The target was 2-C-methyl-D-erythritol 4-phosphate cytidylyltransferase from Amycolatopsis, an enzyme of isoprenoid precursor synthesis. The binding site spanned a short strand, its flanking helices and the adjoining loops. The binder was a nanobody, numbered here sequentially rather than by an antibody scheme. All structures and binding outcomes were predicted in silico, not measured.

Target sequence: MTKIAALVISDTEGPDILVRVHGEPLLAHTLRGLFEAGCVDRVVVAASARGLEACSEIVGKIPGARQRCRVLPCGADRAESIRLALDALDSFDAGGAPHDAILVHDAARPFVPPVTVRAVVDAVLRGAEAAAPVLPVTDTVKLVDGEGVVVTTEDRSRLRTVQTPFGFTESVLRDAGERGLDPLADPPATVRTVAGHPHAIRLATPFDLAVAEALLLEERA

Starting nanobody: EVQLVESGGGLVQAGGSLRLSCAASGFDFSGQFMTWYRQAPGKEREWVAAILSSRSTVYADSVKGRFTISRDNSKNTVYLQMNSLKPEDTAVYYCNVEDNGDDDSAYLYWGQGTQVTVSS

Co-folded model of the target and the binder:
Amino acid sequence: MTKIAALVISDTEGPDILVRVHGEPLLAHTLRGLFEAGCVDRVVVAASARGLEACSEIVGKIPGARQRCRVLPCGADRAESIRLALDALDSFDAGGAPHDAILVHDAARPFVPPVTVRAVVDAVLRGAEAAAPVLPVTDTVKLVDGEGVVVTTEDRSRLRTVQTPFGFTESVLRDAGERGLDPLADPPATVRTVAGHPHAIRLATPFDLAVAEALLLEERA
Amino acid sequence: EVQLVESGGGLVQAGGSLRLSCAASGFDFSGQFMTWYRQAPGKEREWVAAILSSRSTVYADSVKGRFTISRDNSKNTVYLQMNSLKPEDTAVYYCNVEDNGDDDSAYLYWGQGTQVTVSS
Repeated sequence: MTKIAALVISDTEGPDILVRVHGEPLLAHTLRGLFEAGCVDRVVVAASARGLEACSEIVGKIPGARQRCRVLPCGADRAESIRLALDALDSFDAGGAPHDAILVHDAARPFVPPVTVRAVVDAVLRGAEAAAPVLPVTDTVKLVDGEGVVVTTEDRSRLRTVQTPFGFTESVLRDAGERGLDPLADPPATVRTVAGHPHAIRLATPFDLAVAEALLLEERA
Repeated sequence: EVQLVESGGGLVQAGGSLRLSCAASGFDFSGQFMTWYRQAPGKEREWVAAILSSRSTVYADSVKGRFTISRDNSKNTVYLQMNSLKPEDTAVYYCNVEDNGDDDSAYLYWGQGTQVTVSS
């Protein structure tokens, strides 16, 4: 009865989602994690133009993924990528029922646990117009002025770091797409928070990849 | 039996124009997005432009403002109008479609390509 889609976004200057961890590209890990949540029916991947063909080949090799997944070029920024991905979702899923929720997920967060994905979906299904996984801030945060001088210390108990996937009602996300707005940077609605997860880190640096390798080895042991 | 046949390539002077066509068959053309790629000698194949079933378009930065992708669903054909051509546009141009059928068929389908050569 419920229908859930995910938009998996890579940007043109972001980390290389074709890099491998334990012999598998980051994109493959990302897609597998979304599919393991059991609630995502369709996925649209917006990938950088340089890696586009390789991303399509990765999708084609994942059993069952080609029926559920489409790959297209990303836009100039995340807002445009979301708009293009929504257009592609319409053509890919023509004649389908409206979506009860649409997720927007960073392709460089390959190890989001299924429980986190489901929690975001559940928050939207229960009435949130937008939902996102968050973690507490554990380091001191300072506000600085335009000269780089510390002005104040922020109350970190009221601060969170934000992960993806963000979840939205279809109408909220499509309105942002029509306006060319980035709903992750400037959400157009109140964002309900759910518990994030330490494994849902963004893998951008060689150090991040080393951490990811260690995490996967520990889980396989 | 997806088939894609490109045509319209040729030799043209810098600053000139060409119109490429890609005739498609064997799938539901109107429901699919269509893509143009190109490959210059000694280089990797690169994406050029895409057109969705909604007719929304997206272009690579190197061709934006000079190339226009369009489609005619009654003829199952996608076009690439290339204006203000430069020597660096010299390549074999391919159209492409993703087929989301079962796992036994190919996922990516390509035409044989059409050569575009831009002389200075």

Each variant was built on the running best, initially the starting nanobody. All substitutions were in the binder.

## Variant 1: positions 33 and 108

Relative to the running best, p.Phe33Asn with p.Leu108Ala was predicted to bind far worse. Phe33 in CDR1 had packed against target Arg70, Val71 and Leu72, and Leu108 in CDR3 against target Ser56. The variant could not be placed reliably on the target. Both substitutions removed nonpolar surface, so either might have been responsible.

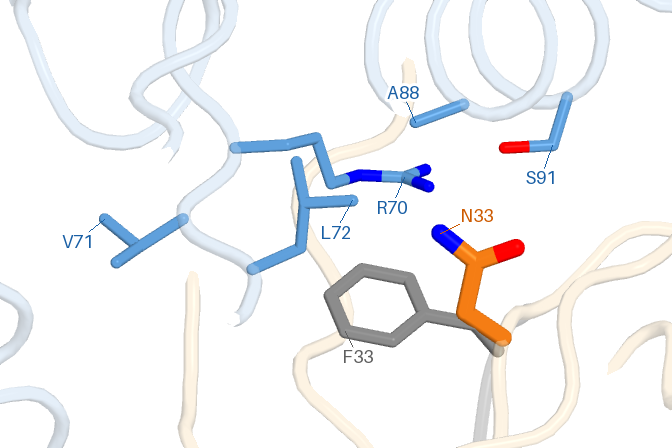
p.Phe33Asn near target Arg70, Val71 and Leu72, with the old side chain gray, the new one orange and target residues blue. Each close-up shows one of several predicted models, with close polar atoms joined by dashes; some don't hold up in repeat predictions, and the text doesn't count them.

## Variant 2: positions 105 and 107

For p.Ser105Leu with p.Tyr107Lys, the predicted binding outlook was strongly negative. In CDR3, the Ser105 backbone had hydrogen-bonded to target Arg66, while Tyr107 lay against target Ser56, Val59, Gly60 and Arg66. No dependable complex emerged. Trading a ring for a positive charge near an arginine was a plausible cause, though it could not be separated from the leucine.

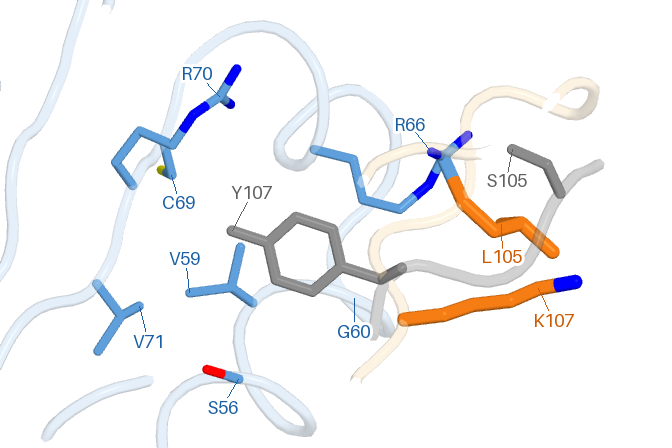
p.Tyr107Lys and p.Ser105Leu with target Ser56, Val59, Gly60 and Arg66.

## Variant 3: positions 33 and 100

Adding p.Phe33His and p.Asn100Tyr was expected to make binding much weaker. Histidine put a smaller, more polar ring where Phe33 had covered the target strand. Tyrosine added bulk in CDR3, where Asn100 had only grazed target Arg66, Gln67, Arg70 and Phe92. The binding pose became uncertain, leaving the cause unresolved.

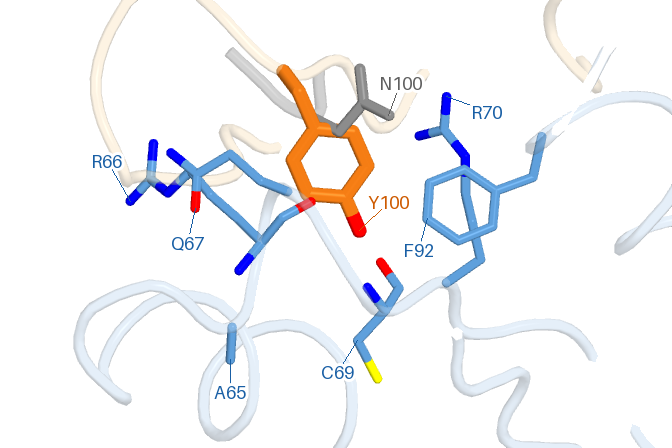
p.Asn100Tyr, laid onto the earlier design's pose, near target Arg66, Gln67, Arg70 and Phe92.

## Variant 4: positions 98 and 103

Against the running best, p.Glu98Gln with p.Asp103Glu was predicted to bind far better, and both CDR3 substitutions were carried forward. Gln98 kept the glutamate's hydrogen bonds to target Ser56 and the Val71 backbone, and also packed on Val71. A neutral amide can donate a hydrogen bond and is easier to bury than a carboxylate, which may have helped.

Asp103 had touched target Pro63, hydrogen-bonded to the Gly64 backbone and formed a salt bridge with Arg66, whereas Glu103 made no lasting contact. Those interactions appeared dispensable here, but neither substitution could be credited alone.

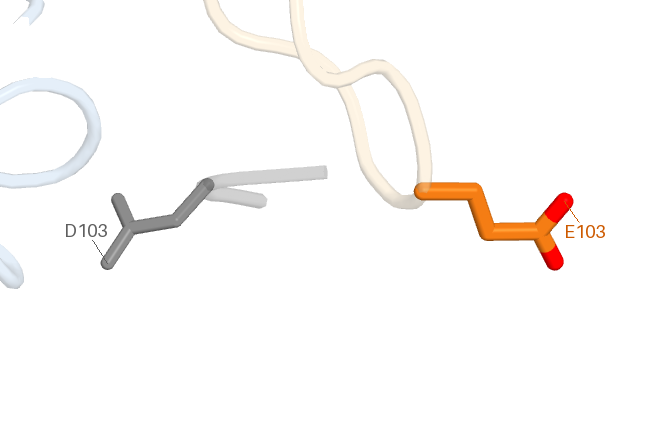
p.Asp103Glu, with the old binder laid onto the new pose and no target residue close enough to draw.

## Variant 5: positions 52 and 53

The computed outlook for p.Leu52Tyr with p.Ser53Leu, both in CDR2, was negative. Binder Leu52 had packed on target Leu72, Asp87 and Ala88. Tyrosine gave up Ala88 but reached Leu84 and hydrogen-bonded to the Pro73 backbone, while Leu53 settled against target Ser91, which serine had only brushed.

Elsewhere, binder Ser56 switched its hydrogen bond from target Asp87 to Arg83, and Phe33 lost target Val71. A backbone hydrogen bond to target Arg66 passed from binder Ala106 to Glu103. The larger side chains may have shifted the fit enough to outweigh their new contacts.

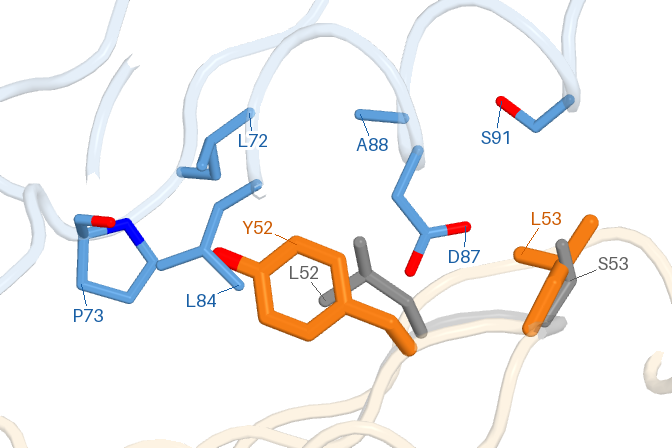
p.Leu52Tyr and p.Ser53Leu with target Leu72, Pro73, Leu84, Asp87 and Ser91.

## Variant 6: position 31

Adding p.Gly31Ala was expected to leave binding about the same, and it was not kept. Both residues made only glancing contact with target Ser91, so the extra methyl group in CDR1 apparently had little to pack against.

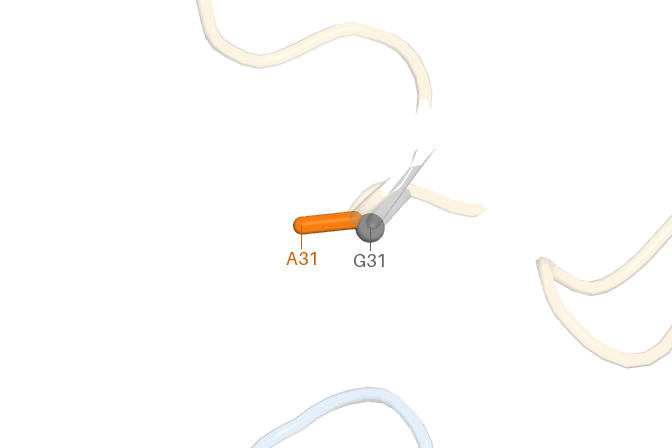
p.Gly31Ala, with no target residue close enough to draw.

## Variant 7: position 100

Relative to the running best, p.Asn100Leu was predicted to bind about equally and was not retained. In this comparison Asn100 packed on target Arg70 and hydrogen-bonded to it. Leucine kept the packing, lost the bond and reached target Phe92, possibly an even exchange of polar for nonpolar contact.

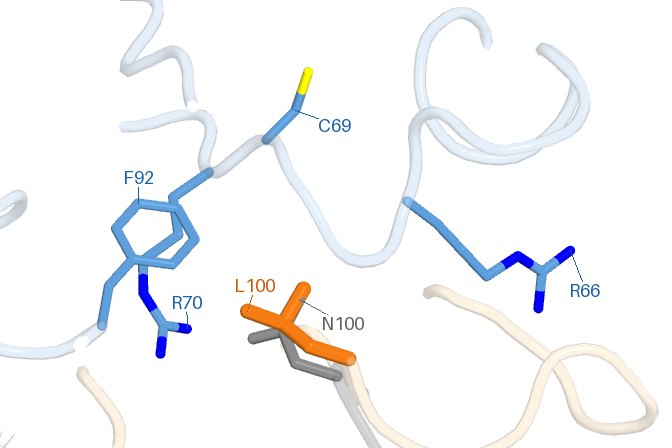
p.Asn100Leu near target Arg70 and Phe92.

## Variant 8: positions 33 and 99

For p.Phe33Arg with p.Asp99Ser, the modelled outlook was strongly negative. Phe33 had rested on target Val71 and Leu72, while Asp99 in CDR3 had lain at the edge of target Arg66. The variant had no trustworthy pose. Adding a positive charge and removing a negative one probably suited this arginine-bearing surface poorly. Every replacement of Phe33 had fared badly, although none was tested alone.

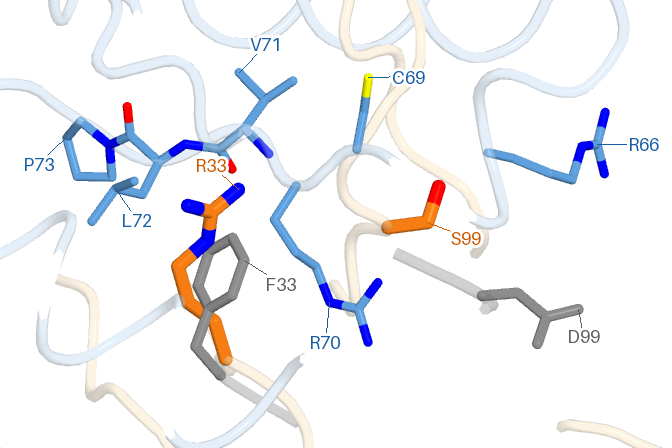
p.Phe33Arg and p.Asp99Ser, laid onto the earlier design's pose, near target Arg66, Arg70, Val71 and Leu72.

## Variant 9: positions 105 and 107

Introducing p.Ser105Asp and p.Tyr107Glu was expected to weaken binding greatly. Ser105 had bonded to target Arg66 through its backbone. Tyr107 had covered target Ser56, Val59, Gly60 and Arg66, and hydrogen-bonded to the Cys69 backbone. No convincing complex was found. With both lysine and glutamate faring badly, loss of the ring was a likelier explanation than the sign of the charge, though Ser105 had also changed each time.

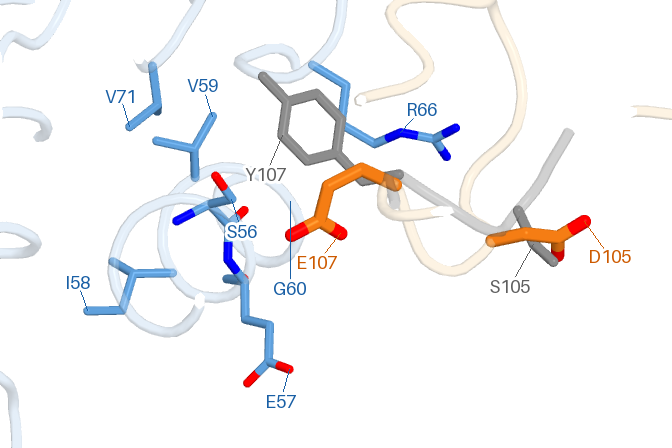
p.Tyr107Glu and p.Ser105Asp with target Ser56, Val59, Gly60 and Arg66.

## Variant 10: position 107

Compared with the running best, p.Tyr107Phe was predicted to bind about the same and was not kept. Phenylalanine preserved the packing on target Ser56, Val59, Gly60 and Arg66 but lost the hydrogen bond to the Cys69 backbone. This suggested that the ring mattered more than its hydroxyl.

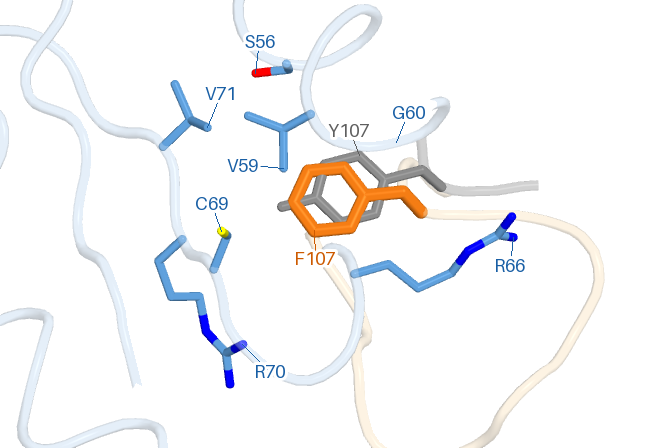
p.Tyr107Phe with target Ser56, Val59, Gly60, Arg66 and Cys69.

## Variant 11: position 98

The predicted binding outlook for p.Gln98Val was strongly negative. Gln98 had linked target Ser56 and the Val71 backbone through hydrogen bonds. Valine's short, nonpolar side chain could not form these, which probably explained why the binder no longer took up a well-defined position.

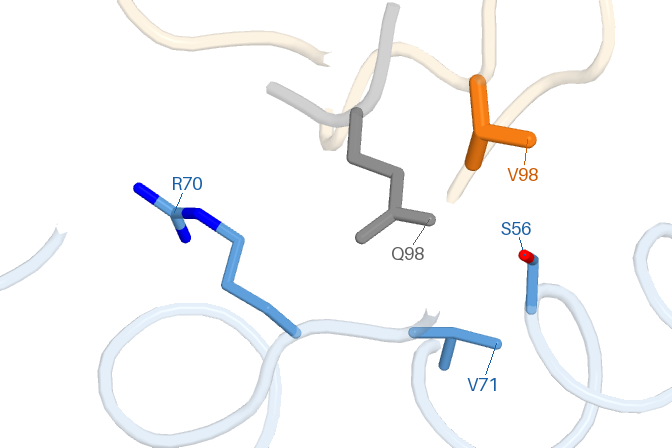
p.Gln98Val with target Ser56, Arg70 and Val71.

## Variant 12: position 107

Adding p.Tyr107Trp was expected to make binding tighter, and this variant became the running best. Tryptophan packed on target Gly60 and Arg66 and hydrogen-bonded to the backbone of target Ser56, instead of Cys69. Packing on target Ser56 and Val59 lapsed, as did the contact between Phe33 and target Val71. The indole's broad face and NH donor may simply have fitted this patch better than the smaller rings.

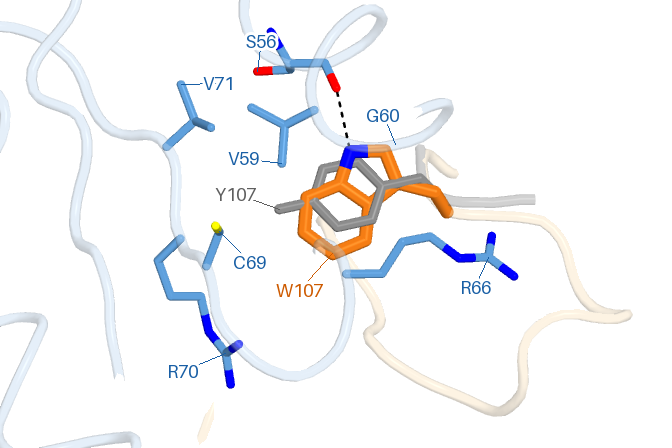
p.Tyr107Trp with target Ser56, Gly60, Arg66 and Cys69.

## Variant 13: positions 56 and 100

Relative to the running best, p.Ser56Ala with p.Asn100Trp was predicted to bind worse. Alanine removed the hydrogen bond from binder Ser56 in CDR2 to target Asp87. Trp100 packed on target Arg66, Cys69 and Arg70, where asparagine had made only faint contact in this running best. Phe33 regained target Val71, while framework Tyr37 lost target Leu52. The missing hydrogen bond, the added bulk or both may have been the cost.

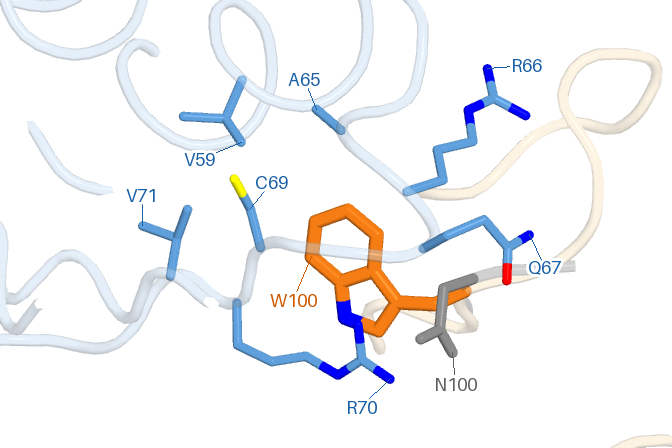
p.Asn100Trp with target Arg66, Cys69 and Arg70.

## Variant 14: position 98

For p.Gln98Leu, the computed outlook was strongly negative. Leucine hardly reached target Ser56 and Val71, and the glutamine's hydrogen bonds to them disappeared. Tyr37 lost target Leu52 and Glu53, and Trp107 lost Arg66. New packing of Phe33 on target Ala88 and Trp107 on target Ser56 did not compensate. Together with the valine result, this implied that position 98 needed a polar tip as well as length.

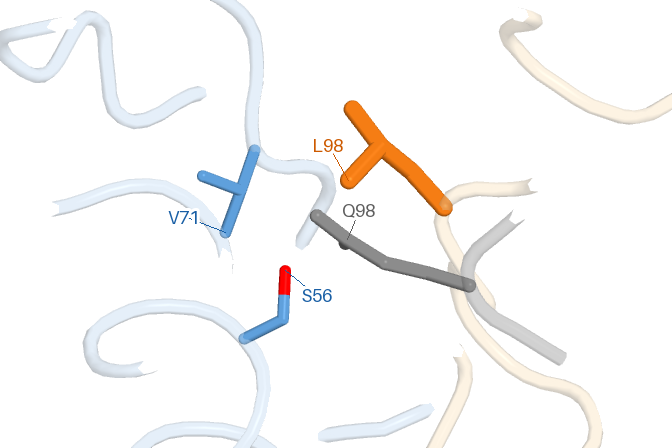
p.Gln98Leu near target Ser56 and Val71, with the old binder laid onto the new pose.

## Variant 15: positions 31 and 53

Adding p.Gly31His and p.Ser53Arg was expected to make little difference to binding, and neither was kept. His31, like glycine, only skimmed target Ser91. Arg53 came near target Asp87 and Asp90 without forming a salt bridge. Binder Leu52 gained target Leu84 and binder Ser56 bonded to target Arg83, perhaps offsetting the loss of the bond from Gln98 to target Ser56.

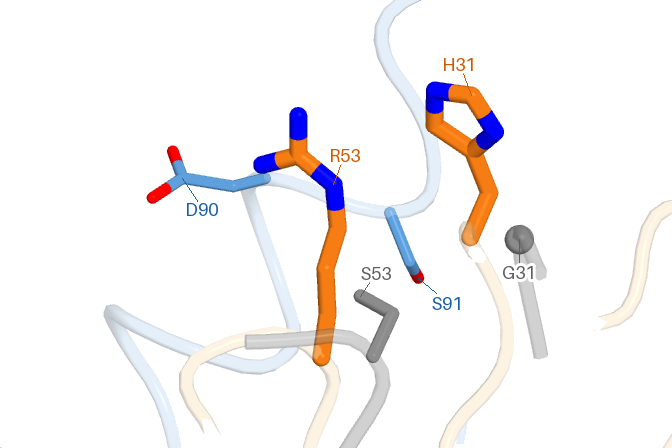
p.Gly31His and p.Ser53Arg near target Asp90 and Ser91.

## Variant 16: positions 53 and 100

Against the running best, p.Ser53Ala with p.Asn100Asp was predicted to bind better, and both were retained. Ala53 stayed at the fringe of target Ser91. Asp100 turned the asparagine's faint contacts into packing on target Arg66 and Arg70 and a salt bridge with Arg70. Trp107 also gained target Val59 and Arg70. Charge pairing was the likeliest explanation, although the aspartate was not tested alone.

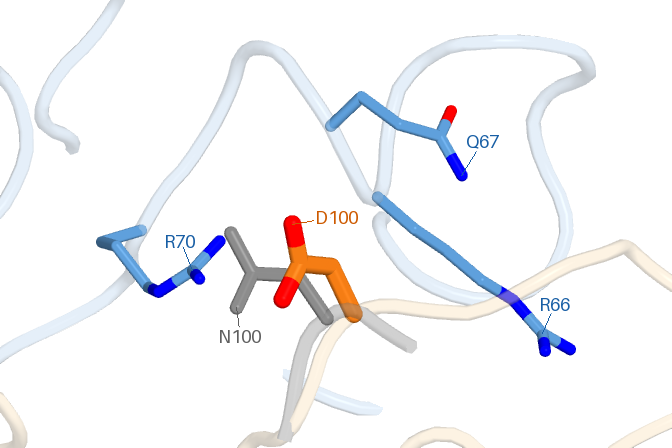
p.Asn100Asp with target Arg66, Gln67 and Arg70.

## Final design and preferences of the site

Variant 16 was the overall best, carrying p.Ser53Ala, p.Glu98Gln, p.Asn100Asp, p.Asp103Glu and p.Tyr107Trp. It was predicted to bind far better than the starting nanobody, with a confidently modelled interface.

Final nanobody: EVQLVESGGGLVQAGGSLRLSCAASGFDFSGQFMTWYRQAPGKEREWVAAILASRSTVYADSVKGRFTISRDNSKNTVYLQMNSLKPEDTAVYYCNVQDDGDEDSAWLYWGQGTQVTVSS

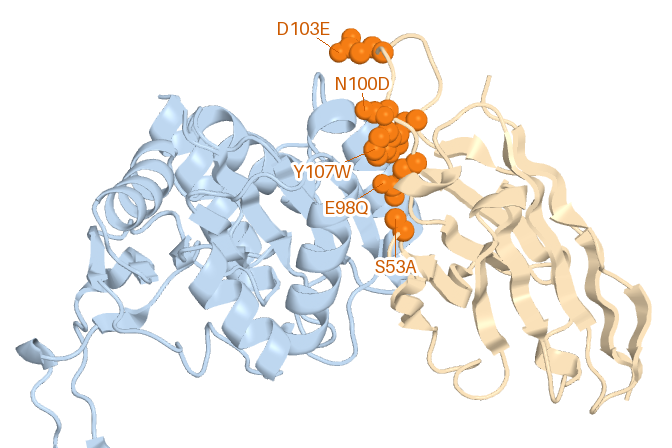
The final complex, with the target pale blue, the binder pale orange and side chains that differ from the start as orange spheres.

The predictions favored a long, polar side chain at binder position 98, with glutamine bridging target Ser56 and the Val71 backbone. They favored an aromatic ring at 107, preferably tryptophan, against target Gly60 and Arg66. On evidence from paired substitutions only, they also favored aspartate at 100 opposite target Arg70, phenylalanine at 33 over the target strand, and leucine at 52 and serine at 56 facing target Asp87.

Framework Tyr37, Arg45 and Trp110 met target Glu53, and Trp47, Ala50 and Val58 packed on target Pro73. These were never varied, so their importance remained untested. Position 31 tolerated the changes tried.

The predictions most clearly disfavored aliphatic residues at 98. Designs also fared poorly with polar or charged replacements for Phe33, charged residues at 107 alongside changes at 105, or joint enlargement of positions 52 and 53.